# Side-chain replacements in a minibinder against a PucR helix-turn-helix protein

The target is a PucR C-terminal helix-turn-helix domain-containing protein from Eubacteriales.

Target sequence: MSESSRTFCHPKIQFLLDYDKKHHSEFAYTLYMYLTHERNLAATSEAMDMHRTSLVYRFKKINTLIGEDFDDYRERMCLILSYEMNRPTA

Starting minibinder, 64 residues: MSKEEAIKRLKELYGQIGEGYPPQLKEAVKKLIEKLEKPENYSKEYEKKTKTIIEIIEELIANQ

Predicted complex (target, then binder):
């Protein structure tokens, strides 16, 4: 059960959060880390303690689900904010 | 950033969020303020989350 009608959440982030819950994945977190590490796969893989090839494979799946165009600054900030406001609690 | 400083800044930002953003954003900021006003521990993880949220909103408003 989500508070989606009362919560700020970009559709791409909402989709990945729902996908992750159903599939026990961490695609929303992976996108968040990418966007907060300059859209740099090497920096992202280091920050996540993942092998670069594993991260590339994961991003291929993420891109299939939500697309791969993150060039718009306002959208990127909204995506980051959406994850921060809606990320799973520990 | 202290819990009190974060609350003060979020209240200022709440009033500055313009019509260019979904009304759900103001609602979410209001809910974050309410959560911070509770007498719970202010963990370093929550402090970082709150600071990140504040910085993003400040940047969005500056570019509005």
């Amino acid at each position: 059960m989500s508070e989606s009608s009362r919560t700020f959440c970009h559709p791409k982030i909402q989709f990945l959060l729902d996908y992750d819950k159903k599939h026990h994945s961490e695609f929303a977190y992976t996108l968040y880390m990418y966007l907060t590490h300059e859209r740099n796969l090497a920096a992202t893989s280091e920050a996540m303690d993942m092998h670069r090839t594993s991260l590339v494979y994961r991003f291929k799946k993420i891109n299939t689900l939500i697309g791969e165009d993150f060039d718009d600054y306002r959208e990127r900030m909204c995506l980051i904010l959406s994850y921060e406001m809606n990320r799973p609690t520990a | 950033m202290s819990k009190e400083e974060a609350i003060k800044r979020l209240k200022e930002l709440y009033g500055q969020i313009g019509e260019g953003y979904p009304p759900q954003l103001k609602e979410a900021v209001k809910k974050l303020i309410e959560k911070l006003e509770k007498p719970e521990n202010y963990s370093k993880e929550y402090e970082k989350k709150t600071k990140t949220i504040i910085e993003i909103i400040e940047e969005l408003i500056a570019n509005q």

The site comprises a helical surface, where target Met77, Ile80, Leu81 and Met85 form a nonpolar patch beside Tyr73, Arg74 and Glu84, and a loop bearing Thr7 and Phe8. The binder lays helix 3 along the patch, while helix 2 and the preceding loop approach target Phe8 and Met85.

All structures and binding outcomes described here come from computation, not measurement. Each mutant is made from, and compared with, the best design so far, called the reference.

## E45Q

Glu45, in binder helix 3, only grazes target Arg87. The predicted affinity of E45Q comes out about even with the reference. Gln45 makes no lasting contact, suggesting that this charge matters little, and the replacement is not kept.

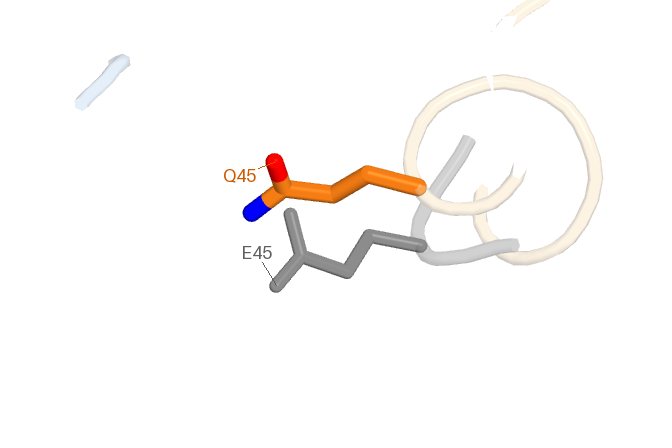
E45Q, with the old side chain gray and the new one orange; target residues, blue in other close-ups, are too distant to appear. Throughout, dashed lines are the polar contacts of just the one model drawn; the text counts only contacts that most of the models share.

## L25E

Leu25, in binder helix 2, rests against target Phe8. The complex bearing L25E is predicted to be looser. No reliable pose emerges, but placing a carboxylate in nonpolar surroundings probably costs hydration without compensation. Leucine stays.

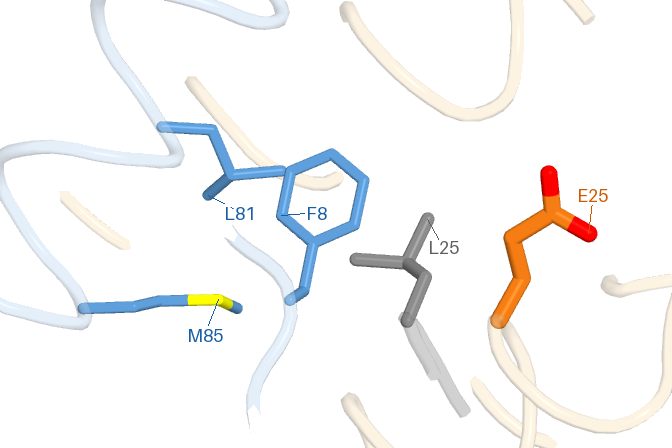
L25E laid onto the earlier design's pose, with target Phe8, Leu81 and Met85.

## A28D

Ala28, a turn further along binder helix 2, touches target Met85. The computed effect of A28D is reduced target engagement. The mutant cannot be placed with confidence; a charge may be poorly tolerated beside methionine. The reference stands.

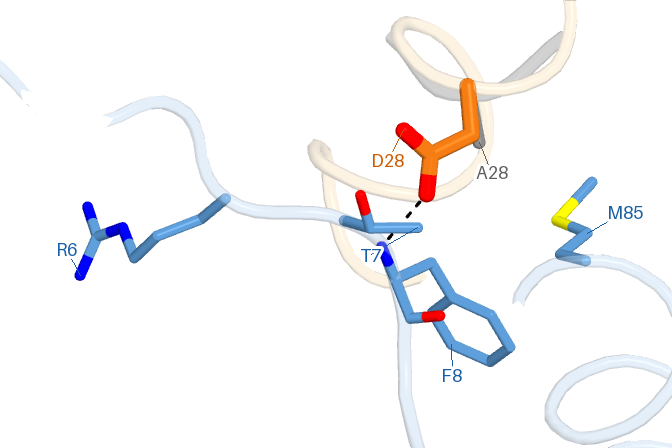
A28D with target Arg6, Thr7, Phe8 and Met85.

## A28W

A28W exchanges the same methyl group, next to target Met85, for an indole. It produces looser predicted binding and is dropped. The binding geometry is uncertain, though the ring may simply be too large for the space.

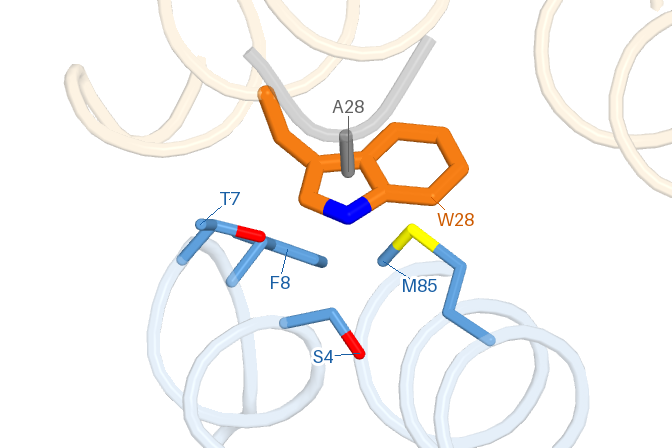
A28W with target Ser4, Thr7, Phe8 and Met85.

## I53L

Ile53, in binder helix 3, meets target Leu81, Glu84 and Met85. With I53L, predicted binding goes down, and no dependable pose is found. Because the two side chains are isomers, the loss plausibly reflects shape, with branching at the β-carbon fitting better. Isoleucine is retained.

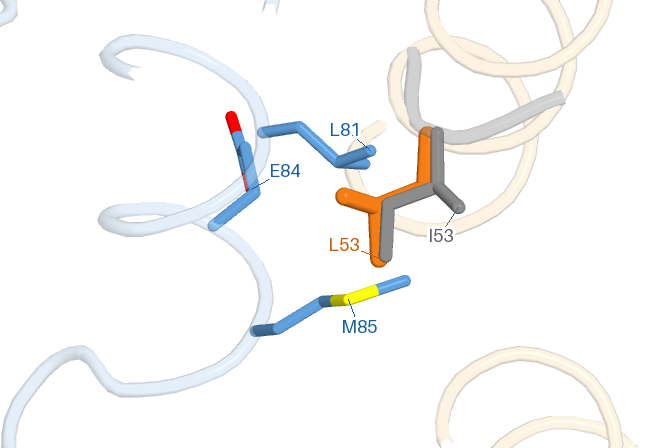
I53L laid onto the earlier design's pose, with target Leu81, Glu84 and Met85.

## L25F

L25F puts an aromatic ring in place of the binder leucine that contacts target Phe8. Its predicted affinity falls behind that of the reference, which stands. The model settles on no clear arrangement. Nonpolar character alone seems insufficient here, perhaps because a broad, rigid ring fits poorly.

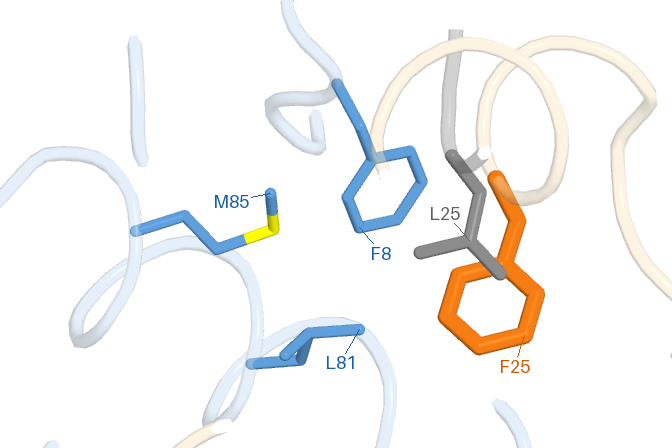
L25F with target Phe8, Leu81 and Met85.

## Q24G

Gln24, in the binder loop before helix 2, lies against target Thr7 and Phe8. The complex bearing Q24G is predicted to be tighter. Gly24 only brushes target Phe8, while binder Leu60 gains a backbone hydrogen bond to target Arg74. Removing the side chain, or freeing the backbone, may let the whole binder seat better. Q24G is carried forward.

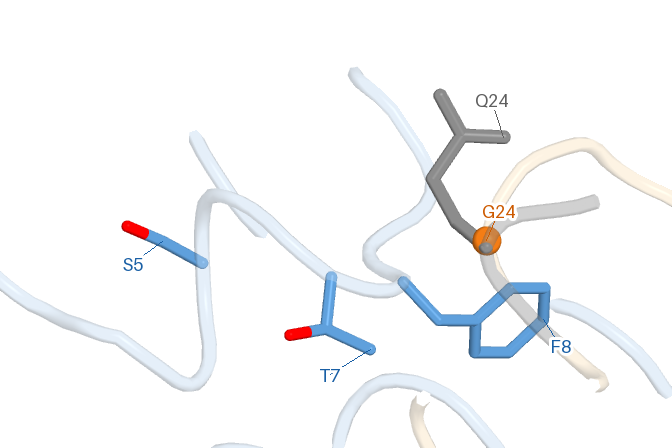
Q24G with target Ser5, Thr7 and Phe8.

## A28N

A28N introduces a neutral amide where binder Ala28 touches target Met85. Computed target engagement is comparable to that of the reference.

Asn28 contacts target Thr7, Phe8 and Met85 and hydrogen-bonds to the Phe8 backbone. Binder Gly24 also bonds to that backbone, and binder Lys31 reaches target Thr7. However, binder Leu60 loses its bond to target Arg74 and its contact with Met77. Gains at one end of the site may cancel losses at the other, and the reference is unchanged.

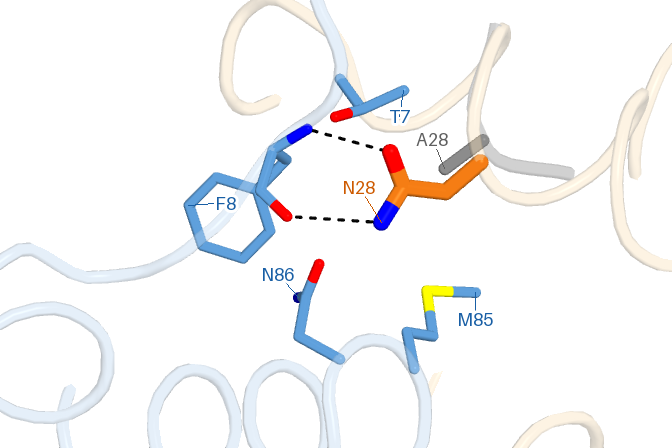
A28N with target Thr7, Phe8, Met85 and Asn86.

## Y21F

In the current reference, binder loop residue Tyr21 makes only glancing contact with target Arg74. Y21F, which removes its hydroxyl, produces tighter predicted binding. Phe21 has no persistent partner on the target, so the contacts do not explain the gain. Y21F joins the reference.

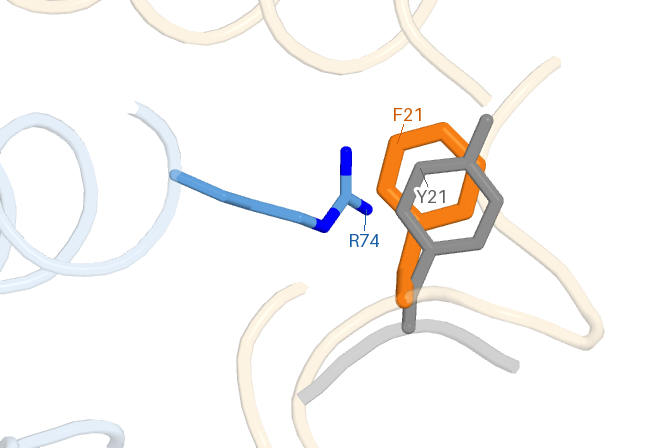
Y21F with target Arg74.

## E27Y

Glu27, in binder helix 2, has no stable contact with the target. With E27Y, predicted binding drops sharply, and the mutant has no trustworthy pose. Lost attraction to nearby target Arg6 or the added bulk could be responsible, but neither is established. Glutamate stays.

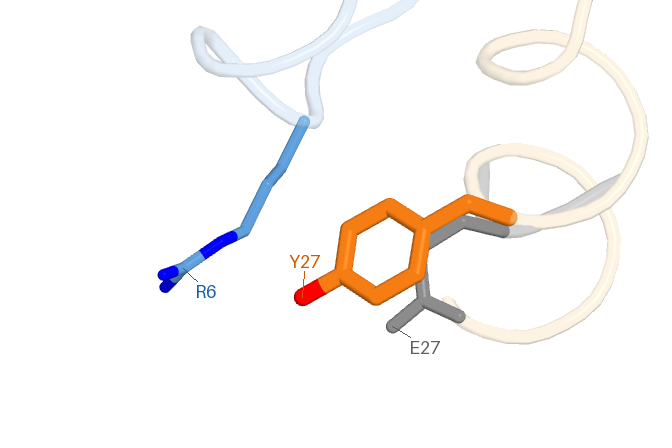
E27Y laid onto the earlier design's pose, with target Arg6.

## E59A

Glu59, in binder helix 3, leans on target Tyr73 and hydrogen-bonds to it. The predicted affinity of E59A comes out ahead. Ala59 merely skims target Tyr73 and Met77. An exposed hydrogen bond competes with water and may have been worth little, whereas alanine favors a helix. E59A is kept.

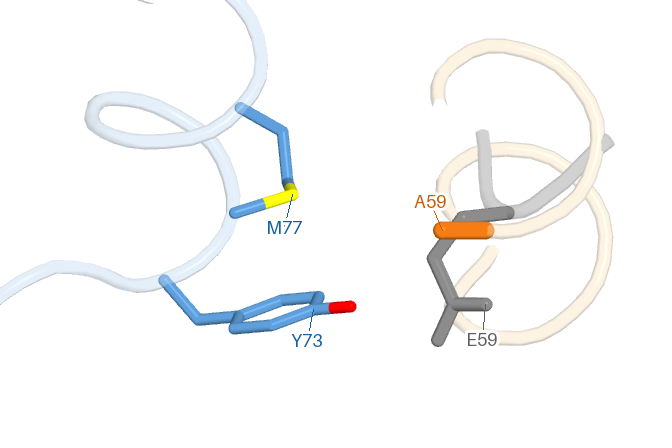
E59A with target Tyr73 and Met77.

## A28N on the updated reference

Binder Ala28 still touches target Met85, but the reference now includes Y21F and E59A. In this setting, the complex bearing A28N is predicted to be tighter.

Asn28 again meets target Thr7, Phe8 and Met85 and bonds to the Phe8 backbone. Binder Glu27 gains contact with target Ser5 and Arg6, and binder Lys31 with target Thr7. This time binder Leu60 gives up nothing, which may be why the same local interactions yield a net benefit. A28N is adopted.

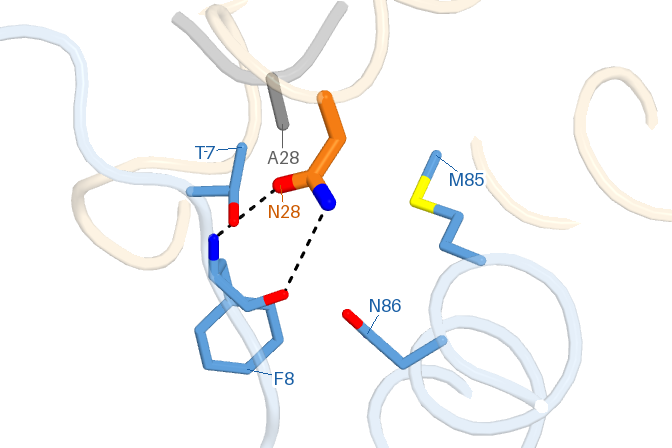
A28N with target Thr7, Phe8, Met85 and Asn86.

## Y46E

Tyr46, in binder helix 3, forms no sustained contact with the target. The computed effect of Y46E is reduced engagement. Glu46 likewise has no partner, but binder Glu27 loses contact with target Arg6 and Thr7, and binder Lys31 with target Thr7. This suggests an indirect effect on the placement of helix 2. The mutant is set aside.

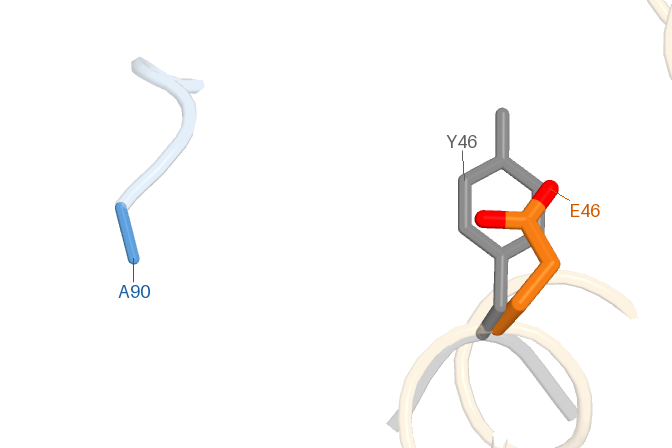
Y46E with target Ala90.

## I56L

Ile56, in binder helix 3, sits on target Met77, Ile80 and Leu81. I56L produces far looser predicted binding and is rejected.

Leu56 keeps the same partners, and binder Ala59 gains contact with target Met77. Yet binder Pro22 parts from target Cys78, and binder Glu27 from target Ser5 and Arg6. Altered branching at the center may shift the binder enough to disturb its edges.

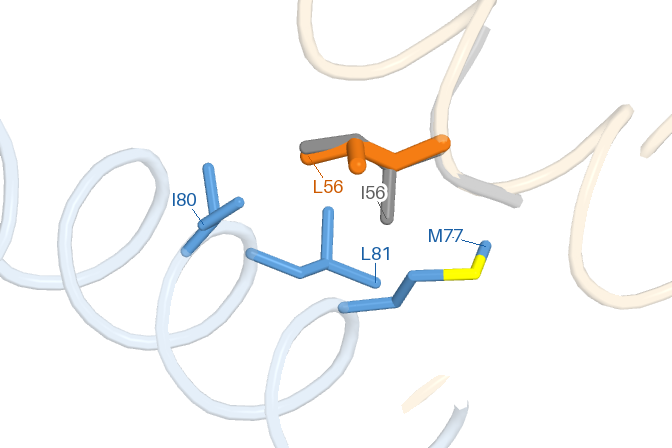
I56L with target Met77, Ile80 and Leu81.

## V29I+Y46E

Val29, in binder helix 2, scarcely reaches target Met85, and binder Tyr46 has no regular target partner. With V29I+Y46E, predicted binding goes up, and both replacements are kept.

Ile29 and Glu46 engage the target no more than their predecessors, while binder Asn63 now bonds to target Arg74 through its side chain instead of its backbone. Since Y46E alone is unfavorable on the same reference, the gain points to V29I, perhaps through better packing within the binder. Whether V29I needs Glu46 is untested.

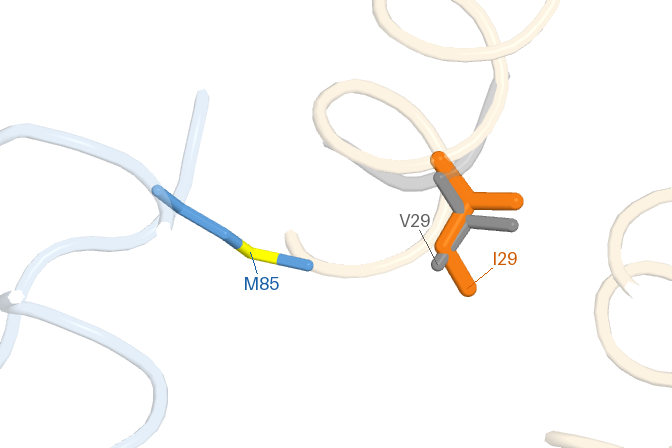
V29I with target Met85.

## L25F+I29E

Binder Leu25 now lies against target Leu81 and Met85, and binder Ile29 lightly touches the latter. The predicted affinity of L25F+I29E comes out far behind, and neither replacement is kept.

Phe25 contacts target Cys78 and Leu81, while Glu29 finds no steady partner. Binder Gly20 loses its backbone bond to target Arg74, and binder Glu27 and Asn28 lose target Thr7. The ring may displace helix 2 and the charge may disturb its packing, but their shares cannot be separated.

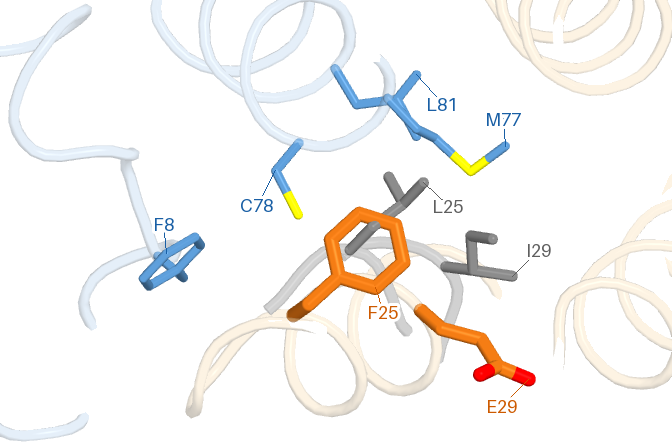
L25F+I29E, with the old binder laid onto the new pose beside target Phe8, Met77, Cys78 and Leu81.

## The resulting design and what the target favors

The best design is Y21F+Q24G+A28N+V29I+Y46E+E59A. It is predicted to bind far better than the starting design, with a confidently modelled interface.

Final sequence: MSKEEAIKRLKELYGQIGEGFPPGLKENIKKLIEKLEKPENYSKEEEKKTKTIIEIIEALIANQ

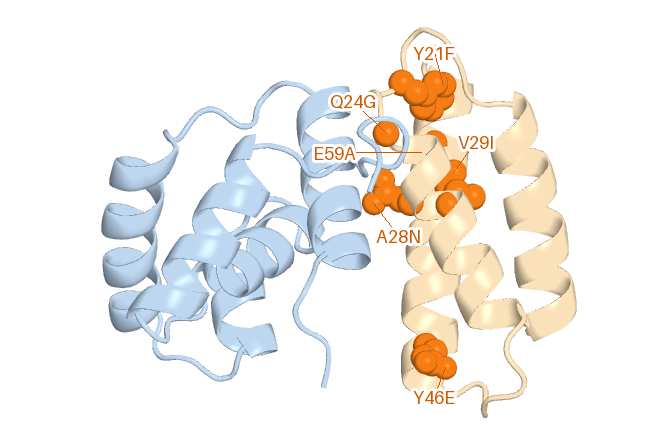
The final complex, with the target pale blue, the binder pale orange and side chains that differ from the start as orange spheres.

The predictions favor an aliphatic face on binder helix 3, where Ile53, Ile56, Ile57 and Leu60 cover target Met77, Ile80, Leu81 and Met85. Leu25 completes this face from binder helix 2. At one edge, the backbones of binder Gly20 and Leu60 and the side chain of Asn63 hydrogen-bond to target Arg74. At the other, binder Glu27, Asn28 and Lys31 meet the target loop, with the neutral amide at 28 apparently helping when helix 3 keeps its contacts.

Elsewhere on the binder, the predictions prefer small residues at 24 and 59, phenylalanine at 21 and, alongside Glu46, isoleucine at 29. They disfavor leucine for isoleucine at 53 or 56, a negative charge or an aromatic ring at 25 or 28, tyrosine at 27, and glutamate at 29, at least together with Phe25.